# A nanobody against a lactoylglutathione lyase/catechol 2,3-dioxygenase related enzyme

Target enzyme: MAQNSVEESITNVKRLGHVAIRVQDVDRAKAFYIRLGMQLVWDDQDWCYLEAGPSRDGLALLGPGYKAAGPHFAFHFNKKSEVEKAHAELLESGVQVGSLHSHRDGTASFYLKDPEGNWLEMLYHPPEGIPSNQ

Starting nanobody (VHH): EVQLVESGGGLVQAGGSLRLSCAASGFLSRIIRDDWYRQAPGKQRVVVASITRYGFTSYSNSVKGRFTISRDNAKNTVYLQMNSLKPEDTAVYYCAATKPLGVGRFRPYWGQGTQVTVSS

Modelled complex:
Amino acid sequence: MAQNSVEESITNVKRLGHVAIRVQDVDRAKAFYIRLGMQLVWDDQDWCYLEAGPSRDGLALLGPGYKAAGPHFAFHFNKKSEVEKAHAELLESGVQVGSLHSHRDGTASFYLKDPEGNWLEMLYHPPEGIPSNQ
Amino acid sequence: EVQLVESGGGLVQAGGSLRLSCAASGFLSRIIRDDWYRQAPGKQRVVVASITRYGFTSYSNSVKGRFTISRDNAKNTVYLQMNSLKPEDTAVYYCAATKPLGVGRFRPYWGQGTQVTVSS
């Protein structure tokens, strides 16, 4: 059996789970997306997080003062081990990837750039899964 | 850091009501969302009700109109009022509280669950 369906597939992403964009006026942007039907989940001084739909697809609005992360999008996985596997597969294929962060709270993530220099994240966090012992 | 304890489950006849409680203790700052999940035998745990720190509620279609989630911040307790109960509501009910870790990253804390059994 082939490792992937074709030679182009290195790993298997699941769901595009959130997008983070830079905005100059967080309050104005927040109000706009609420009018499109998104639900405010978290609001902080320099950023906010909104969700839409039953999958809780996310949009982060990063203000000019928010320094902990920049613009990116994220593929969400259903298990911690799937993120670990994706990291290993990308490394083996020669793709440059950031450090794998695999935490005892059940989360796992890493960042990488696409060929155009856009940041993306491979992420698992427990609220999407059914962890019984985490 | 955060501990959650559910109570209020039990056996009830179809058409009846129960109120579940989820008492939170520990370091409770920055909780952004509280959820009630349920898990029927042999099934996946699914969310049935949610309340954000800003008071927005949502419900699964199967419970909308019958269940009400609420929060008493003075008591650090989240409630699920379950009315017009059906045998299909039989499950272990779990509360969950979620904190942010960063953009798109959240850490859940789970209770141990409370059994609800609805007899016909």

The site spans several strands of the target and their adjoining loops. The binder's CDR1 and CDR2 gather around target L40, V41 and W42, and also engage the charged target residues E51 and R56. CDR3 lies against a largely aromatic surface that includes target W47, Y49, Y66 and H72.

None of these nanobodies has been made or assayed; structures and binding effects alike are computed. Numbering is sequential along each chain and follows no antibody scheme. Each step mutates the template, the best binder so far, and is judged against it.

## 1. G104N

Binder G104, in CDR3, grazes target H18, Y49, H76, L123 and H125. Asparagine here is predicted to be strongly deleterious. The variant cannot be placed reliably, so its contacts are unknown. Glycine may be needed for its small size or its backbone freedom.

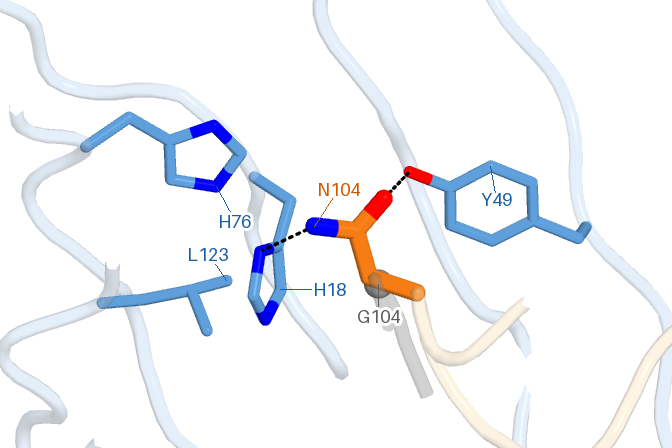
G104N near target H18, Y49, H76 and L123, with the old residue in gray, the new in orange and the target's residues in blue. Each close-up shows one of several predicted models, with close polar atoms joined by dashes; only those that persist from model to model count as bonds in the text.

## 2. F56M/R105G

In CDR2, binder F56 brushes target Q39 and L40, while binder R105 in CDR3 rests on target L123. The double mutant underperforms in silico. No dependable complex emerges. Removing the side chain that meets target L123 could be costly, but the two mutations cannot be separated.

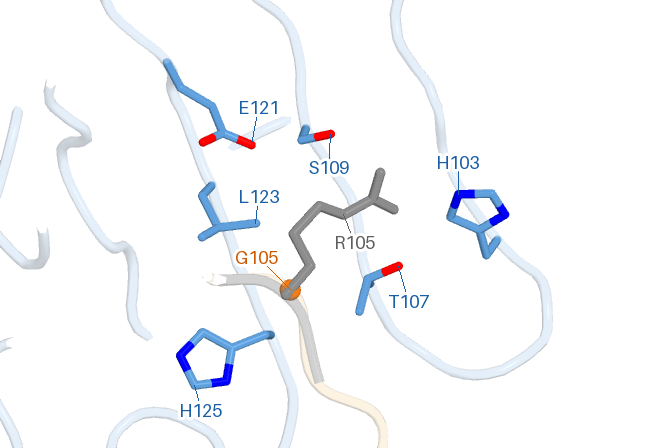
R105G beside target T107, S109, E121 and L123.

## 3. R33M

Binder R33, in CDR1, forms a salt bridge with target E51 and lies against target R56 despite their like charges. The methionine variant is expected to be a much weaker binder. Its placement is uncertain, but a neutral side chain cannot keep the salt bridge, which probably outweighs any relief from repulsion.

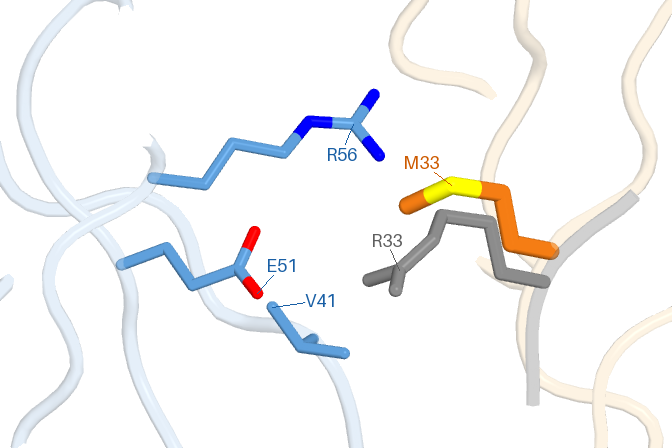
R33M with target V41, E51 and R56.

## 4. D35W/V103F

Binder D35 in CDR1 pairs with the opposite charge of target R56, and binder V103 in CDR3 sits among target W47, A60, Y66 and H72. Enlarging both is predicted to be harmful. Without a reliable model of the complex, a lost salt bridge and a crowded pocket are both plausible causes.

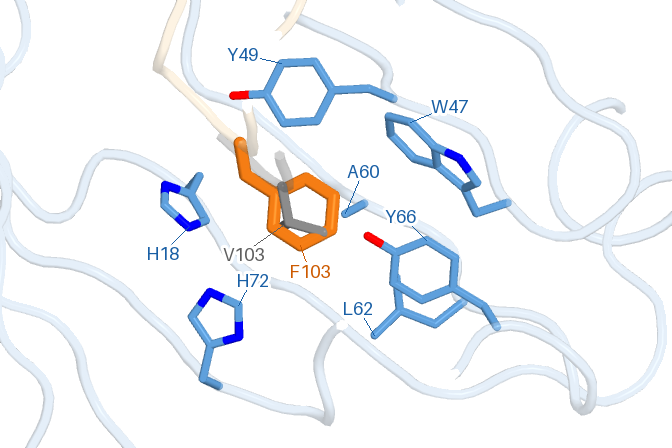
V103F among target W47, A60, Y66 and H72.

## 5. G104K

Lysine replaces the binder glycine that skims target H18, Y49 and their neighbors. This variant underperforms badly in silico. As with asparagine, it finds no well-defined binding position, suggesting that even a flexible side chain is hard to accommodate here.

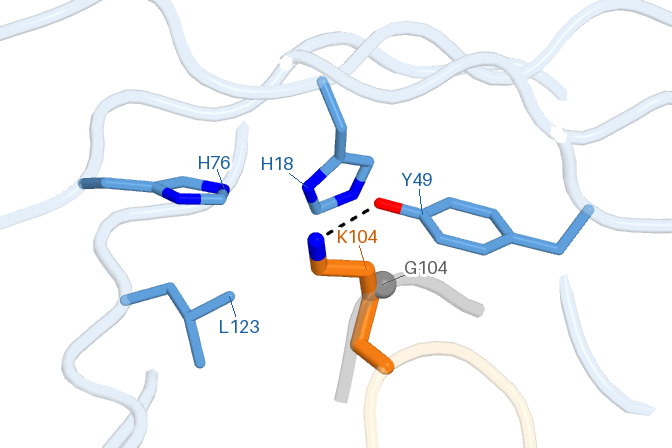
G104K near target H18, Y49, H76 and L123.

## 6. V103Y

Binder V103, in the pocket of target W47, A60, Y66 and H72, now changes alone. Tyrosine is predicted to be very harmful. No trustworthy contacts can be assigned, but a pocket suited to compact, nonpolar valine may have little room for a phenol ring.

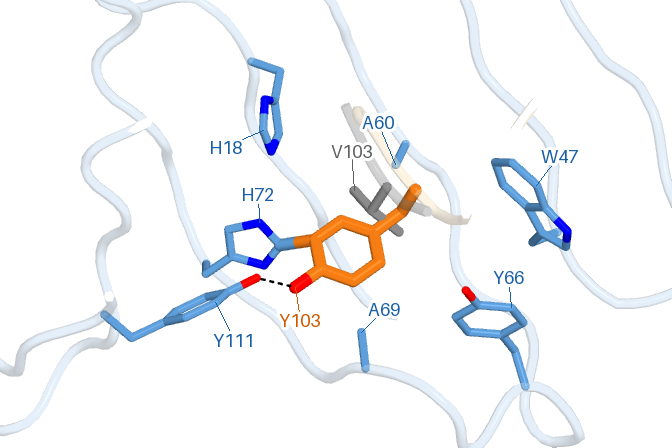
V103Y among target W47, A60, Y66, A69 and H72.

## 7. D35W/R105H

In the template, binder D35 makes a salt bridge to target R56, and binder R105 leans on target L123. The double mutant is expected to be a stronger binder and becomes the template.

Binder W35 lies against target R56, E128 and G129. Binder H105 keeps the L123 contact and hydrogen-bonds to target T107, S109 and E121, a polar cluster that plausibly suits a ring able to donate and accept hydrogen bonds. The nanobody also shifts: its R30 pairs with target D44, its Y37 bonds to the backbone of target E128, and its W110 meets target S132. Its R33 and P108 stop pressing on target R56 and P126, respectively. Neither mutation can take sole credit.

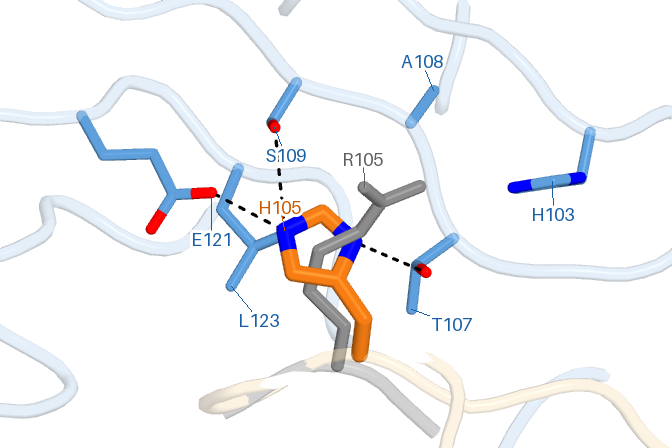
R105H beside target T107, S109, E121 and L123.

## 8. Y54I/L101Y

Binder Y54, in CDR2, covers target L40 and V41 and hydrogen-bonds to the backbone of target D43. Binder L101, in CDR3, touches target H103. Together the mutations are predicted to be highly deleterious.

Binder I54 retains only target L40, while binder Y101 keeps its neighbor and adds a hydrogen bond to target T107. Binder R53 also leaves target W42. A loosened hold on this strand may explain the result, though neither mutation is isolated.

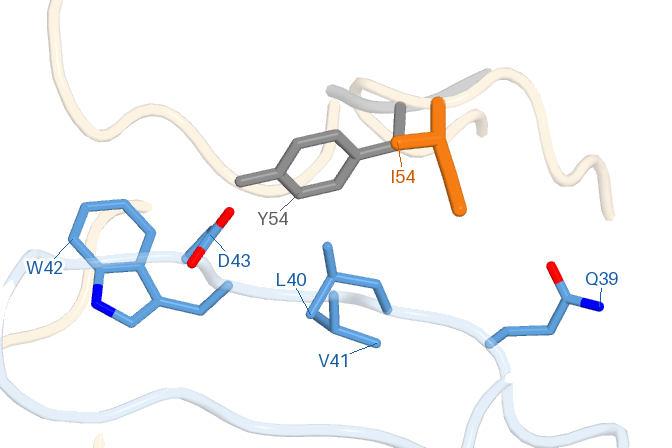
Y54I along target Q39, L40, V41, W42 and D43.

## 9. G104Y/F106N

The backbone of binder G104 now hydrogen-bonds to target H125. Nearby, binder F106 shares a backbone hydrogen bond with target T107 and contacts target T107, H125 and I130. The variant is expected to be a far weaker binder.

Binder Y104 reaches target H18, Y49 and G58, but binder N106 makes only glancing contacts. Either added bulk at 104 or the missing ring at 106 could unsettle CDR3.

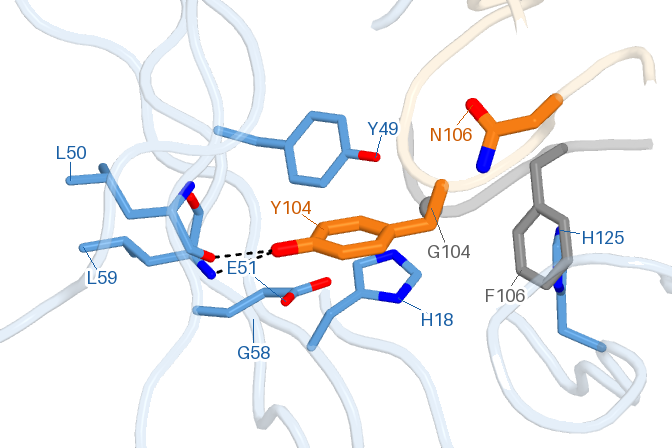
G104Y/F106N with target H18, Y49, G58 and H125.

## 10. R53Y

Binder R53, in CDR2, lies against target W42. With tyrosine in its place, the design underperforms by a wide margin in silico. The new ring finds no lasting partner, and binder Y54 loses its bond to the backbone of target D43. Arginine's flexible stem and flat, cationic tip probably fit the indole better.

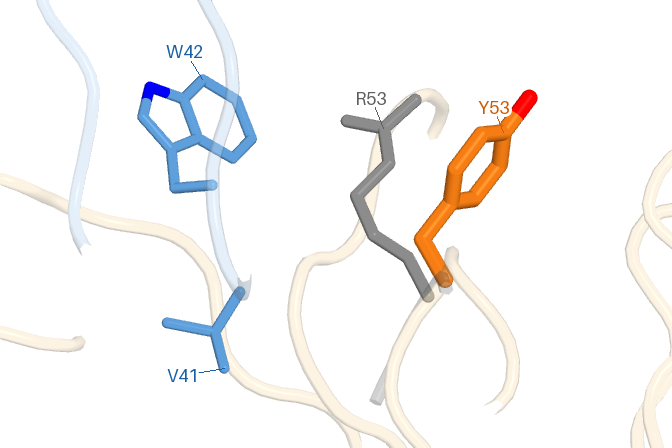
R53Y beside target V41 and W42.

## 11. H105F/F106Y

Binder H105 hydrogen-bonds to target T107, S109 and E121, while binder F106 contacts target T107, H125 and I130. Changing both is predicted to be severely harmful.

Binder F105 merely brushes target S109, and binder Y106 keeps only target H125. Phenylalanine cannot reproduce histidine's side-chain hydrogen bonds, a likely cost, although the hydroxyl added at 106 may contribute.

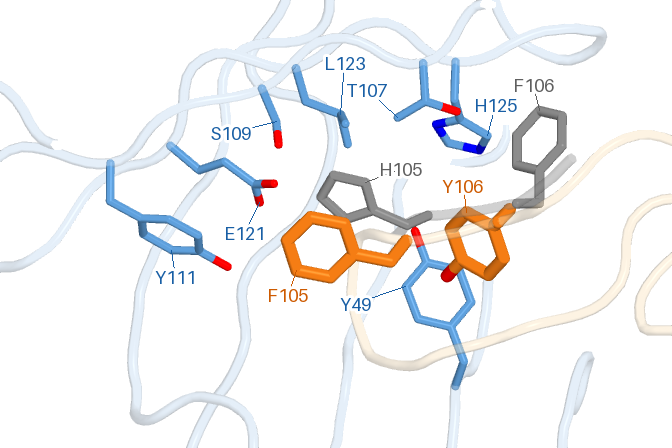
H105F/F106Y with target T107, S109, E121, L123 and H125.

## 12. W35T

Binder W35 spans target R56, E128 and G129. Threonine is expected to give a weaker binder. It makes only faint contact with target E128, and binder W110 parts from target S132. This short, neutral side chain seems unable to reach target R56 or complement its charge.

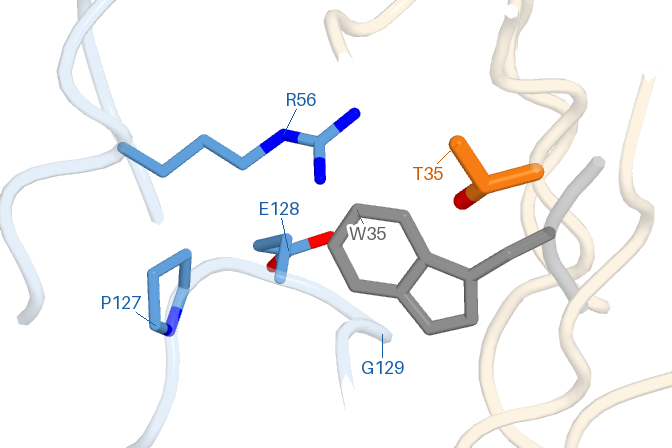
W35T near target R56, P127, E128 and G129.

## 13. W35D/F56A

These mutations remove binder W35 from target R56, E128 and G129, and binder F56 from target Q39. The combination is predicted to be deleterious.

Binder D35 regains its salt bridge to target R56, while binder A56 scarcely reaches target Q39. The restored charge pair apparently fails to offset the loss of both aromatic side chains, whose separate costs are unknown.

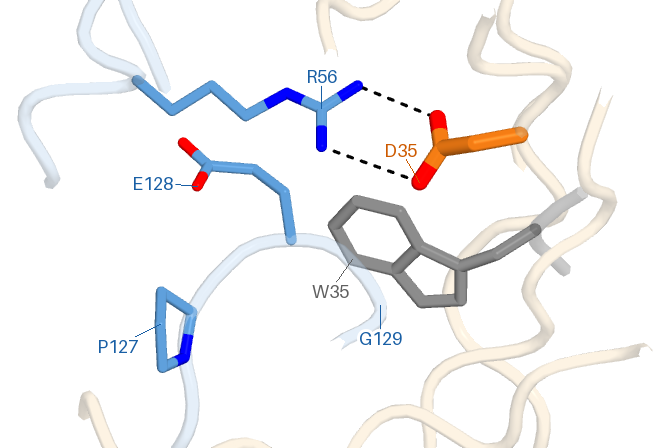
W35D near target R56, P127, E128 and G129.

## 14. G104F

Binder G104, whose backbone bonds to target H125, becomes phenylalanine. In silico, the variant greatly underperforms the template.

The ring contacts target H18, Y49, H76 and H125, but the backbone bond disappears. Farther away, binder Y37 loses its bond to target E128, and binder W110 leaves target P131 and S132. Making room for a side chain here probably disturbs how the nanobody sits.

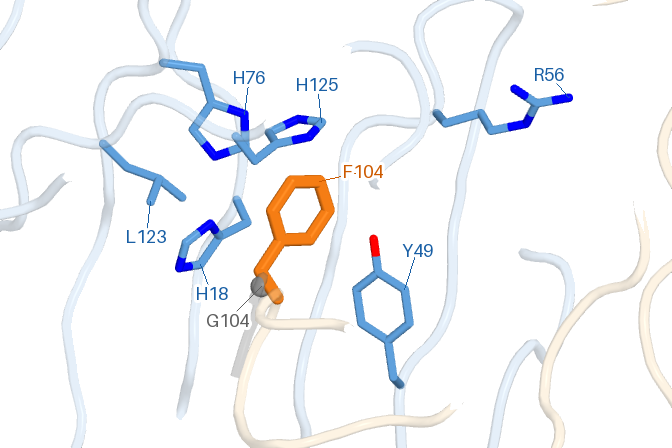
G104F among target H18, Y49, H76 and H125.

## 15. I32V/P100V

Binder I32 in CDR1 touches target V41 and W42, and binder P100 in CDR3 also meets W42. The pair of valines is predicted to be beneficial, and both enter the template.

Binder V32 keeps the same partners, while binder V100 touches target W47 as well as W42. Broader nonpolar contact may help, though the individual contributions are unresolved. The backbone bond from binder G104 to target H125 is lost, suggesting that glycine's value does not rest on that bond.

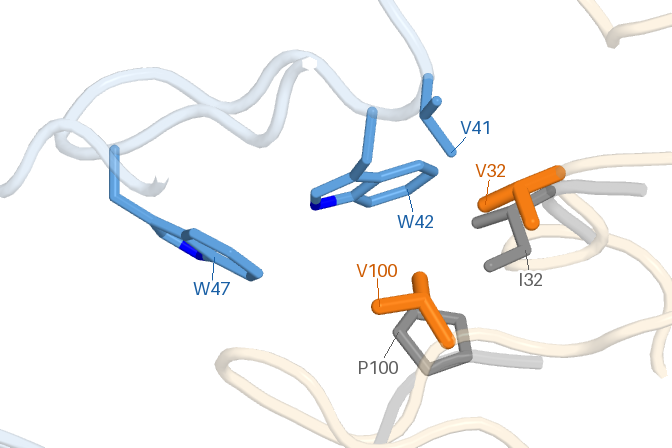
I32V/P100V with target V41, W42 and W47.

## 16. W35E

In this template, binder W35 rests against target R56 and E128. The glutamate variant outperforms it in silico and is carried forward.

Binder E35 forms a salt bridge with target R56, which also regains a hydrogen bond from binder S50 and close contact with binder R33. A carboxylate probably helps these arginines tolerate each other. Aspartate also makes the bridge, but no step compares the two acids directly.

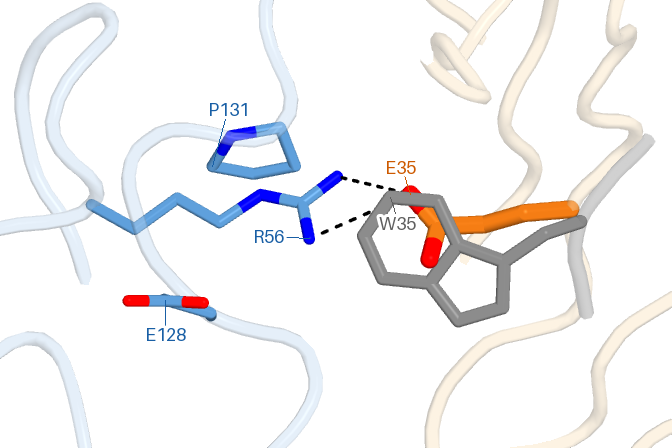
W35E near target R56, E128 and P131.

## 17. R33H/V103F

Binder R33 pairs with target E51 and flanks target R56, while binder V103 occupies the pocket of target W47, A60, Y66 and H72. A much weaker binder is expected from this combination.

Binder H33 offers target E51 a hydrogen bond in place of the salt bridge. Binder F103 adds target L62 and A69 to its contacts, but binder V100 loses target W47. Lost charge pairing and crowding would both agree with the earlier single mutations at these positions.

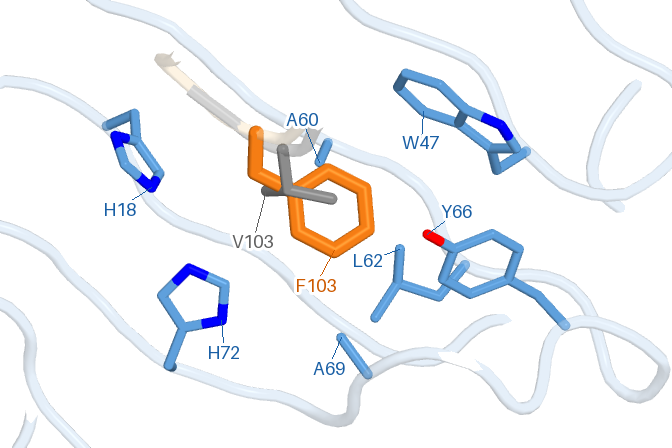
V103F among target W47, A60, L62, Y66, A69 and H72.

## What the target asks of a binder

The best design is that of step 16, which differs from the start by I32V/D35E/P100V/R105H. It is expected to be a much stronger binder than the starting nanobody, and its interface is modelled with confidence.

Final nanobody: EVQLVESGGGLVQAGGSLRLSCAASGFLSRIVRDEWYRQAPGKQRVVVASITRYGFTSYSNSVKGRFTISRDNAKNTVYLQMNSLKPEDTAVYYCAATKVLGVGHFRPYWGQGTQVTVSS

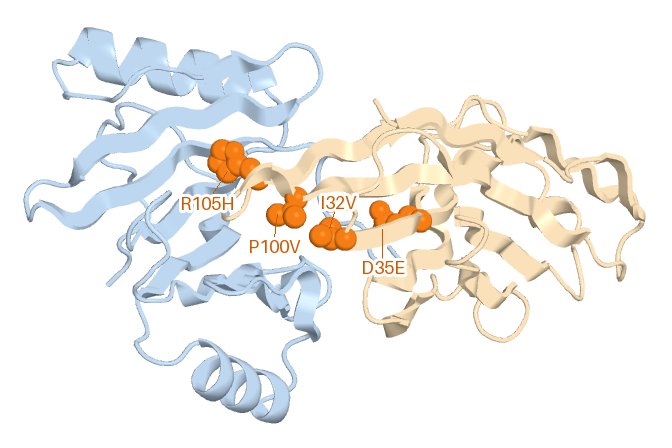
The whole final complex, with the target in pale blue, the binder in pale orange and the side chains of I32V/D35E/P100V/R105H as orange spheres.

Around target E51 and R56, the predictions favor complementary charges: arginine at binder position 33 and glutamate at 35, supported by binder S50. Along the target strand from L40 to D43, they favor binder R53 against the tryptophan and binder Y54 for both surface contact and a hydrogen bond to the backbone. Valines at binder positions 32 and 100, favored as a pair, complete the nonpolar contact around target W42.

In the binder's CDR3, the preferred pattern is compact V103 in the aromatic pocket, glycine at 104, hydrogen-bonding H105 facing target E121, and F106 against target Y49 and H125. The evidence for positions 54, 105 and 106 comes only from paired mutations and is less certain.

The predictions argue against giving the binder a side chain at 104, an aromatic ring at 103, a neutral residue at 33, tyrosine at 53 or a short, neutral residue at 35. Larger residues at 103 and 104 can touch more of the target while contacts elsewhere are lost, so a close fit appears to matter more than added bulk.